# Editing a minibinder against a Bifidobacterium DUF5680 protein

The target is a DUF5680 domain-containing protein from an unclassified Bifidobacterium, and the sequence used here may be just one domain of it.

Target: MISTSLSSFLVSAKAATYAAEKPVTFEPAFPGSHEFRFAKDNLHYRDIYYGSLHFAGQEIVEDESRAMWSMVYSGGILSNSTNPDNKNRDGNATEIYRFLKLALRKVSSDAPYRGPASFEAGEYRYTNRYIGDISDFSGEETIYAGSLPVYHLHYSGGSLQ

Starting binder, 84 residues: MDLYEMTLKAVDKLGEEGEKVKEMIKEYDLKKIESVSERELKSGKIRVFFFGEKDDGEPKQVVVELEKESFEKLKELLEKYKNQ

The two are predicted to dock like this:
Amino acid sequence: MISTSLSSFLVSAKAATYAAEKPVTFEPAFPGSHEFRFAKDNLHYRDIYYGSLHFAGQEIVEDESRAMWSMVYSGGILSNSTNPDNKNRDGNATEIYRFLKLALRKVSSDAPYRGPASFEAGEYRYTNRYIGDISDFSGEETIYAGSLPVYHLHYSGGSLQ
Amino acid sequence: MDLYEMTLKAVDKLGEEGEKVKEMIKEYDLKKIESVSERELKSGKIRVFFFGEKDDGEPKQVVVELEKESFEKLKELLEKYKNQ
């Protein structure tokens, strides 16, 4: 078990994959899915998910082909239509996901699941709360536009035996 | 010699496949290499992950698929240079 090394690995993996500006794309193992991969030393990371506005997926870490850690997640854009600015809802989704990427880049090895406890830029505020530790955890993240929640995601995971 | 320099030196000996690696390293602006990892694909080719940093310290990976023979030579050369 290399839990301190795992935390650092996960930070690197996320920075090099879905938080990266120009991530390498991979042919998906499952039709209709999206897939990211990353590797450093003996550890291999895979993130597979379905959907776009609302999405669900999983991350797996393998140590020399043995799965040793996972996280599952689901969430996405909330369908709340009370946004005061009704100009372009598809553009709002794109903007929200751009902000999410910025927040996820601030992930630290202390809690390498999603993003930091909080992050703000422009009109958006990101929050992330969890219980447990890297071996057994659950949590949720939310993005607010002003006081209005516009995005929410649940996650859980931990060590695999 | 650091792993970036060793990698560049090694791929110079791999012909066309080495040039492919050099092009990807340049295209993705990889300036430091911290690790080189691999996974064999069903096709028998080797997917190679070069992980490190851009000039500004931003983490970056480059991924190249090589013929198994080229990867084995790459690995041999990297081990050789590490011992010099």

The site on the target combines a helical stretch (S12, A15, A16), a loop running through E21, K22, V24 and F26, and strand residues R37 to K40, H44 and R46. The binder faces it with three strands, a loop and its second helix. All structures and effects on binding described here come from computation and have yet to be checked by experiment.

Each design makes one edit to the template, meaning the best binder so far, and is compared with it.

## 1. F51R

Binder F51, on the second strand, rests against target S12, F38 and K40. Putting arginine here is predicted to be very harmful, and the model no longer places the binder with confidence. A positive charge is probably unwelcome between an aromatic ring and a lysine. The starting binder remains the template.

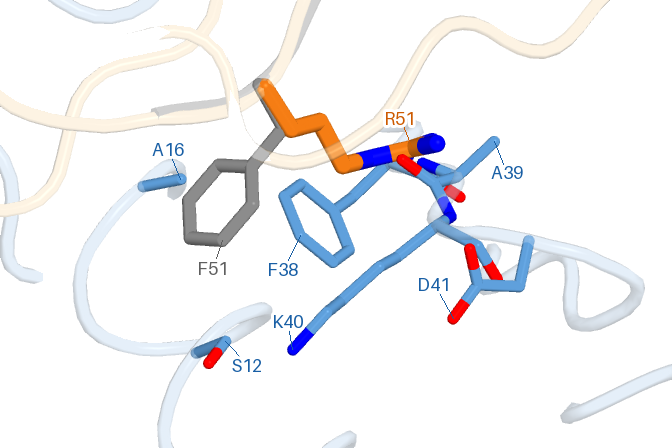
F51R overlaid on the template's pose near target S12, F38 and K40, with the old side chain gray, the new one orange and target residues blue. Dashes in these pictures mark polar contacts in a single prediction; a bond that most other predictions lack is treated as absent in the text.

## 2. F51Y

This edit adds a hydroxyl to the same ring beside target S12, F38 and K40. It is predicted to be harmful and is dropped. The tyrosine keeps the F38 and K40 contacts and hydrogen-bonds to S12, while binder E58 comes close to the like-charged target E21. The new hydrogen bond may not repay the cost of taking a polar group out of water.

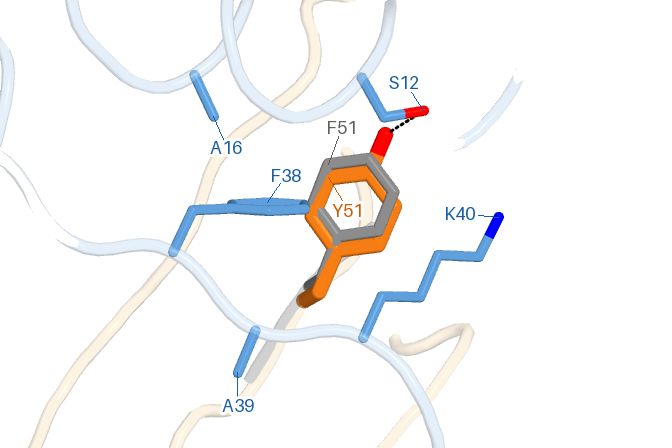
F51Y with target S12, A16, F38 and K40.

## 3. F49I

Binder F49, also on the second strand, lies across target R37, F38, A39 and H44. The prediction for isoleucine is strongly harmful, with no reliable arrangement of the complex, so F49 stays. Greasiness alone seems insufficient: a flat ring can probably cover this strand surface in a way that a branched side chain cannot.

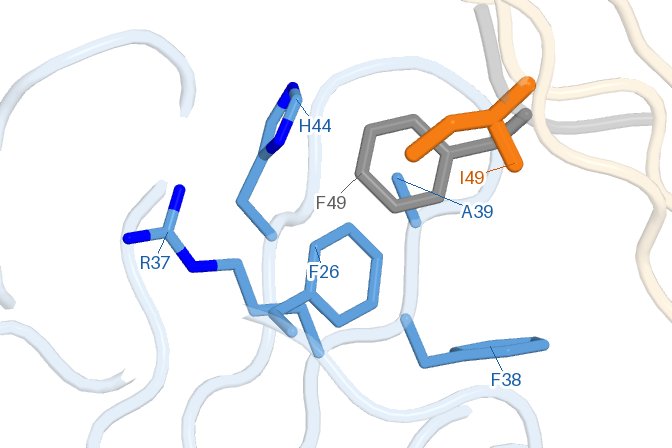
F49I with target R37, F38, A39 and H44.

## 4. R39V

On the first strand, binder R39 leans on target H44 and forms a salt bridge with target E62, although it also sits near the positive R37 and R46. Valine is predicted to be very harmful and is rejected. The binder's position becomes uncertain, perhaps because so short a side chain gives up the reach across H44 toward E62.

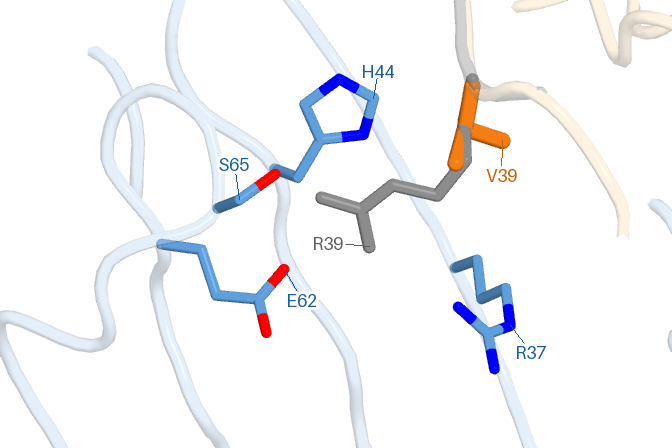
R39V overlaid on the template's pose, with target R37, H44 and E62.

## 5. R47Y

Binder R47, on the second strand, touches target F26 and lies close to the like charge of target R37. The swap to tyrosine comes out as severely harmful in the prediction and is discarded. With no trustworthy complex to inspect, I can only suggest that a rigid ring fits between F26 and R37 less easily than a flexible chain.

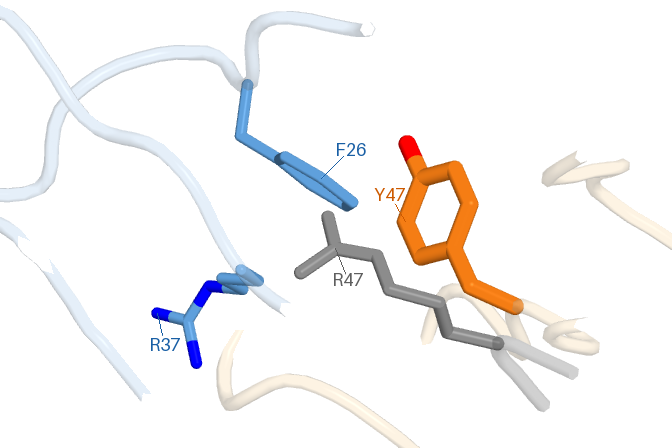
R47Y with target F26 and R37.

## 6. Q61W

From the third strand, binder Q61 hydrogen-bonds to the backbone of target R37 and contacts F38. Tryptophan is predicted to be very harmful, leaving no dependable binding mode. It removes the amide that makes the hydrogen bond and probably crowds the space as well. The template keeps Q61.

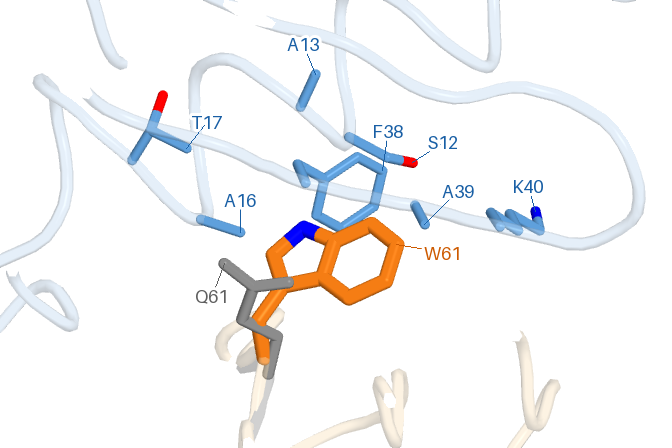
Q61W overlaid on the template's pose, with target A16, F38 and A39.

## 7. R47K

Lysine now replaces the binder arginine that sits against target F26 and near R37. The edit is predicted to be harmful, so it is not kept. K47 still touches F26, binder F49 now does too, and the close approach to R37 disappears, so the contacts do not account for the loss. Lysine does retain the positive charge, which offers a nearby arginine no attraction.

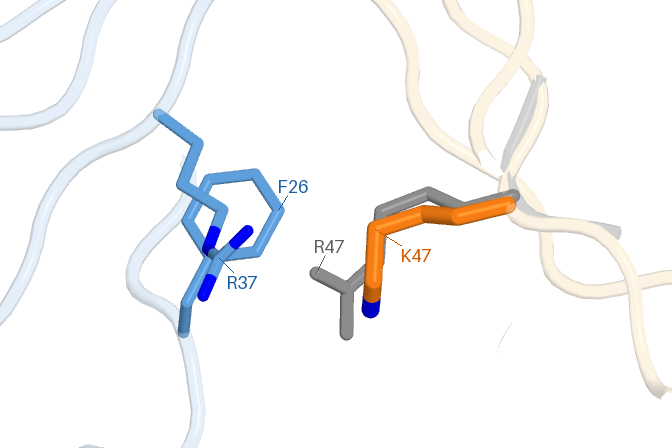
R47K with target F26 and R37.

## 8. E38D

Binder E38, on the first strand, makes a backbone hydrogen bond to target H44. Shortening it to aspartate is predicted to be helpful, and this design becomes the template. The backbone bond persists, and the only new contact is a like-charge approach of binder E58 to target E21. Neither explains the gain, which may arise within the binder itself.

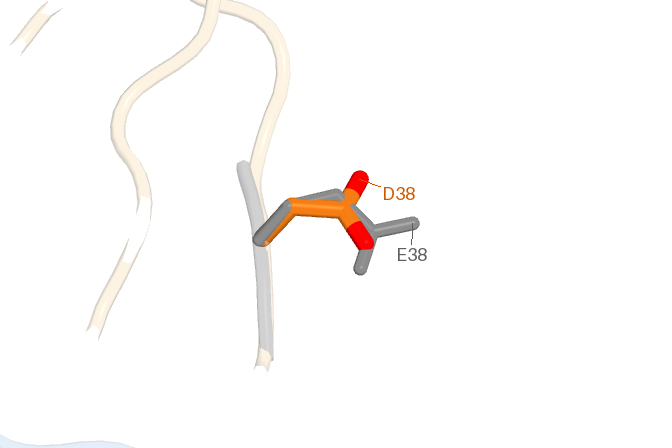
E38D, with no target residue near enough to be drawn.

## 9. R39H

In this template, binder R39 still contacts target H44, pairs with E62 and lies near R37. Histidine proves harmful in the prediction, and arginine stays. H39 holds on to H44 but loses both the salt bridge and the like-charge neighbour. Together with the valine result, this suggests that the position benefits from a long side chain, though length and charge are not separated.

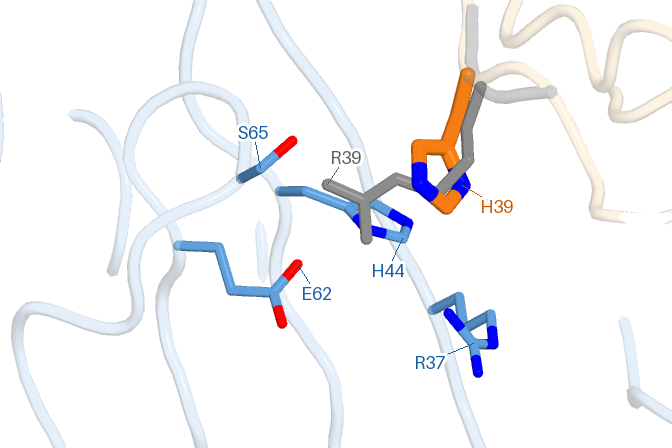
R39H with target R37, H44 and E62.

## 10. F49Y

Here a hydroxyl goes onto the binder ring that covers target R37, F38, A39 and H44. The change is predicted to be harmless, with no real gain, and the template is unchanged. Tyrosine meets the same residues as phenylalanine. Set beside the isoleucine result, this points to the aromatic ring as the feature that matters.

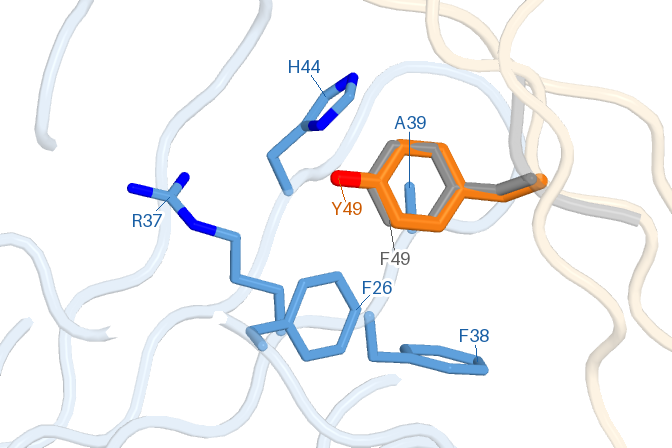
F49Y with target R37, F38, A39 and H44.

## 11. V63F

Binder V63, on the third strand, sits against target V24 and F26. Enlarging it to phenylalanine is predicted to be very harmful, and the edit is dropped. The ring touches the same residues, but its surroundings shift: binder V62 reaches V24, binder Q61 hydrogen-bonds to the backbone of target A39, and binder F51 loses a contact with target A16. The extra bulk probably pushes the sheet out of its preferred seating.

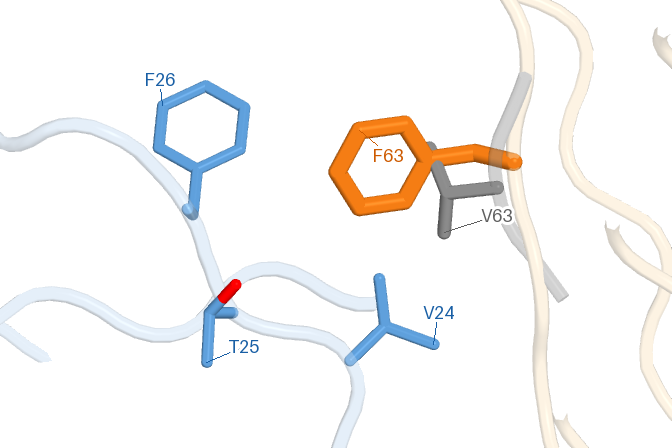
V63F with target V24, T25 and F26.

## 12. K60Q

Binder K60, in the loop before the third strand, hydrogen-bonds to the backbone of target K22. Glutamine is predicted to be very helpful, giving a new template, E38D/K60Q.

Q60 itself only grazes K22. Around it, binder E27 regains the salt bridge to K22 seen in the starting complex, and binder K54 pairs with target E21. Binder E58 moves away from E21, and binder F49 loses its H44 contact. Removing a positive charge beside the target's lysine likely lets this region settle more comfortably.

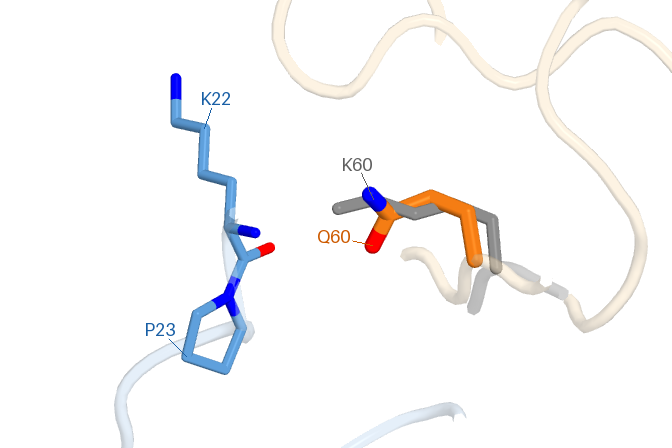
K60Q with target K22 and P23.

## 13. K54M

Binder K54, a loop residue, forms that salt bridge with target E21. In the prediction, methionine is harmless but no better, so K54 is retained. M54 has no lasting contact with the target. The bridge therefore seems to contribute little, as is common for ion pairs exposed to water, and is unlikely to explain the gain from K60Q.

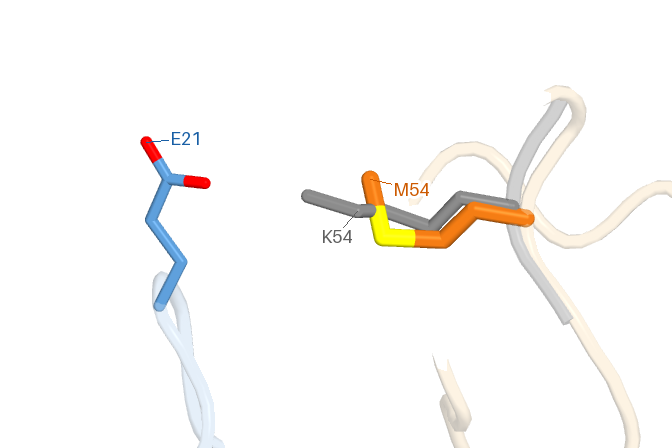
K54M with target E21.

## 14. F51A

In the current template, binder F51 contacts target S12, A16, F38 and K40. Cutting it back to alanine is predicted to be harmless, a roughly even trade that is not adopted. A51 still touches F38 and K40. Binder S35 now meets K40 and hydrogen-bonds to the backbone of target D41, and binder F49 recovers H44, which may offset the missing ring. Arginine and tyrosine were tried on an earlier template, but the pattern suggests that added polarity or size costs more here than lost bulk.

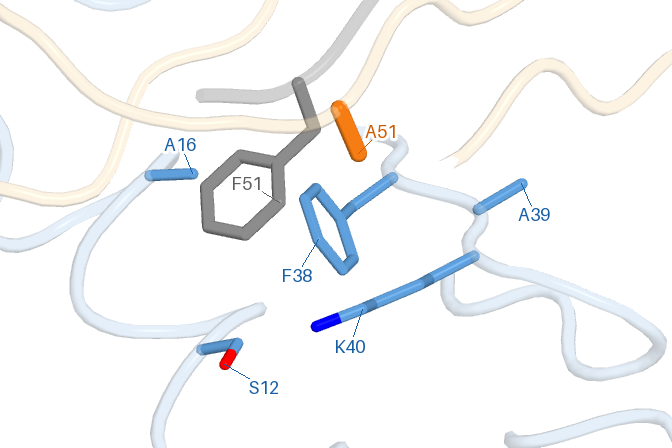
F51A with target S12, A16, F38 and K40.

## 15. Y28T

Binder Y28, on the second helix, lies against target K22 and V24. Threonine is predicted to be strongly harmful, and the template keeps its tyrosine. T28 makes no steady contact with the target. The binder also loses its salt bridges from E27 to K22 and from K54 to E21, along with the F51 contact to A16, although F49 regains H44. The large ring probably steadies the target loop against the binder.

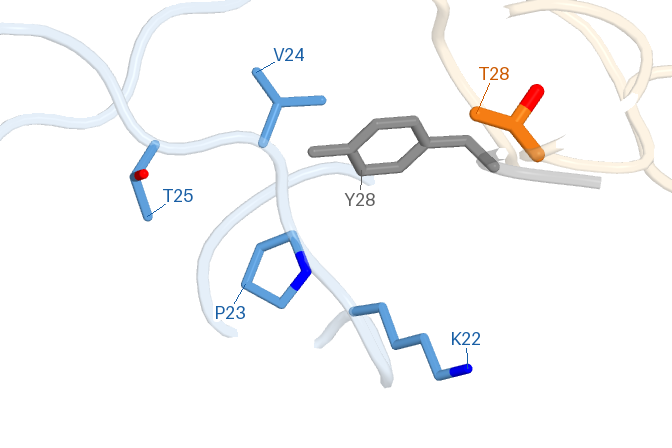
Y28T with target K22, P23 and V24.

## 16. E34V

On the first strand, binder E34 rests against target K40 and forms a salt bridge with it. The predicted effect of valine is neutral, and the edit is not carried forward. V34 only brushes K40, while binder F49 picks up H44. Like the pairing with E21, this salt bridge appears dispensable.

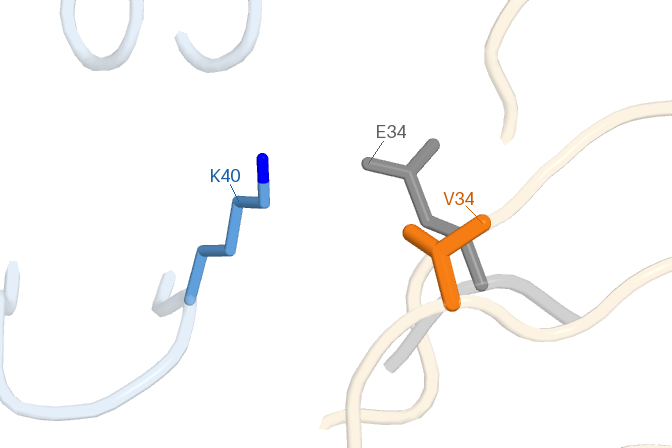
E34V with target K40.

## 17. R47E

This edit reverses the charge of binder R47, which still touches target F26 and sits near target R37. It is predicted to be helpful and is kept. E47 gives up F26 and forms a salt bridge with R37, and turning repulsion into attraction is the likely benefit, one that neither lysine nor tyrosine can offer.

Elsewhere, binder S37 meets target K40 and binder Q60 hydrogen-bonds to the K22 backbone. The gain comes despite binder D56 approaching the like-charged target E21 and binder R39 losing its bridge to target E62, so that bridge cannot be the whole value of R39.

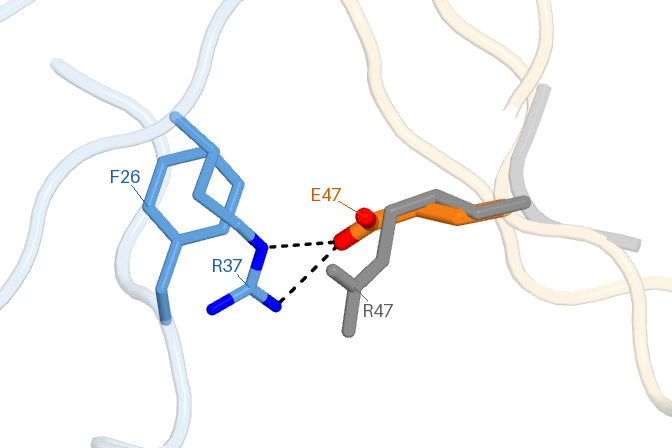
R47E with target F26 and R37.

## The final design

The best design carries E38D/R47E/K60Q. It is predicted to be far better than the starting binder, with a confidently modelled interface.

Final binder: MDLYEMTLKAVDKLGEEGEKVKEMIKEYDLKKIESVSDRELKSGKIEVFFFGEKDDGEPQQVVVELEKESFEKLKELLEKYKNQ

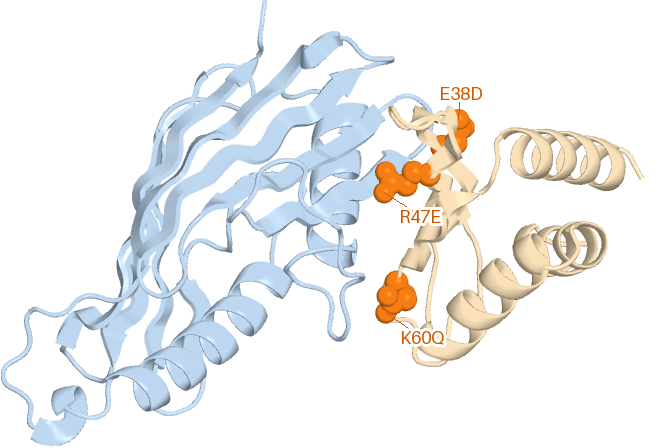
The final complex, with the target pale blue, the binder pale orange and the side chains that differ from the start as orange spheres.

## What this target wants

The predictions favor an aromatic ring at binder position 49, phenylalanine or tyrosine, over target R37 to A39, and tyrosine at 28 against target K22 and V24. They also favor keeping arginine at 39 along target H44, glutamine at 61 for the R37 backbone, and a compact valine at 63 against V24 and F26.

Charge appears to matter most beside target R37 and K22, where the preferred binder residues are glutamate at 47 and neutral glutamine at 60. Aspartate is favored over glutamate at 38, for reasons the contacts leave open. The salt bridges from binder positions 34 and 54 each look optional, and position 51 accepts either phenylalanine or alanine.

The predictions argue against arginine or tyrosine at 51, bulky rings at 47, 61 or 63, a positive charge at 47 or 60, and smaller side chains at 28, 39 or 49.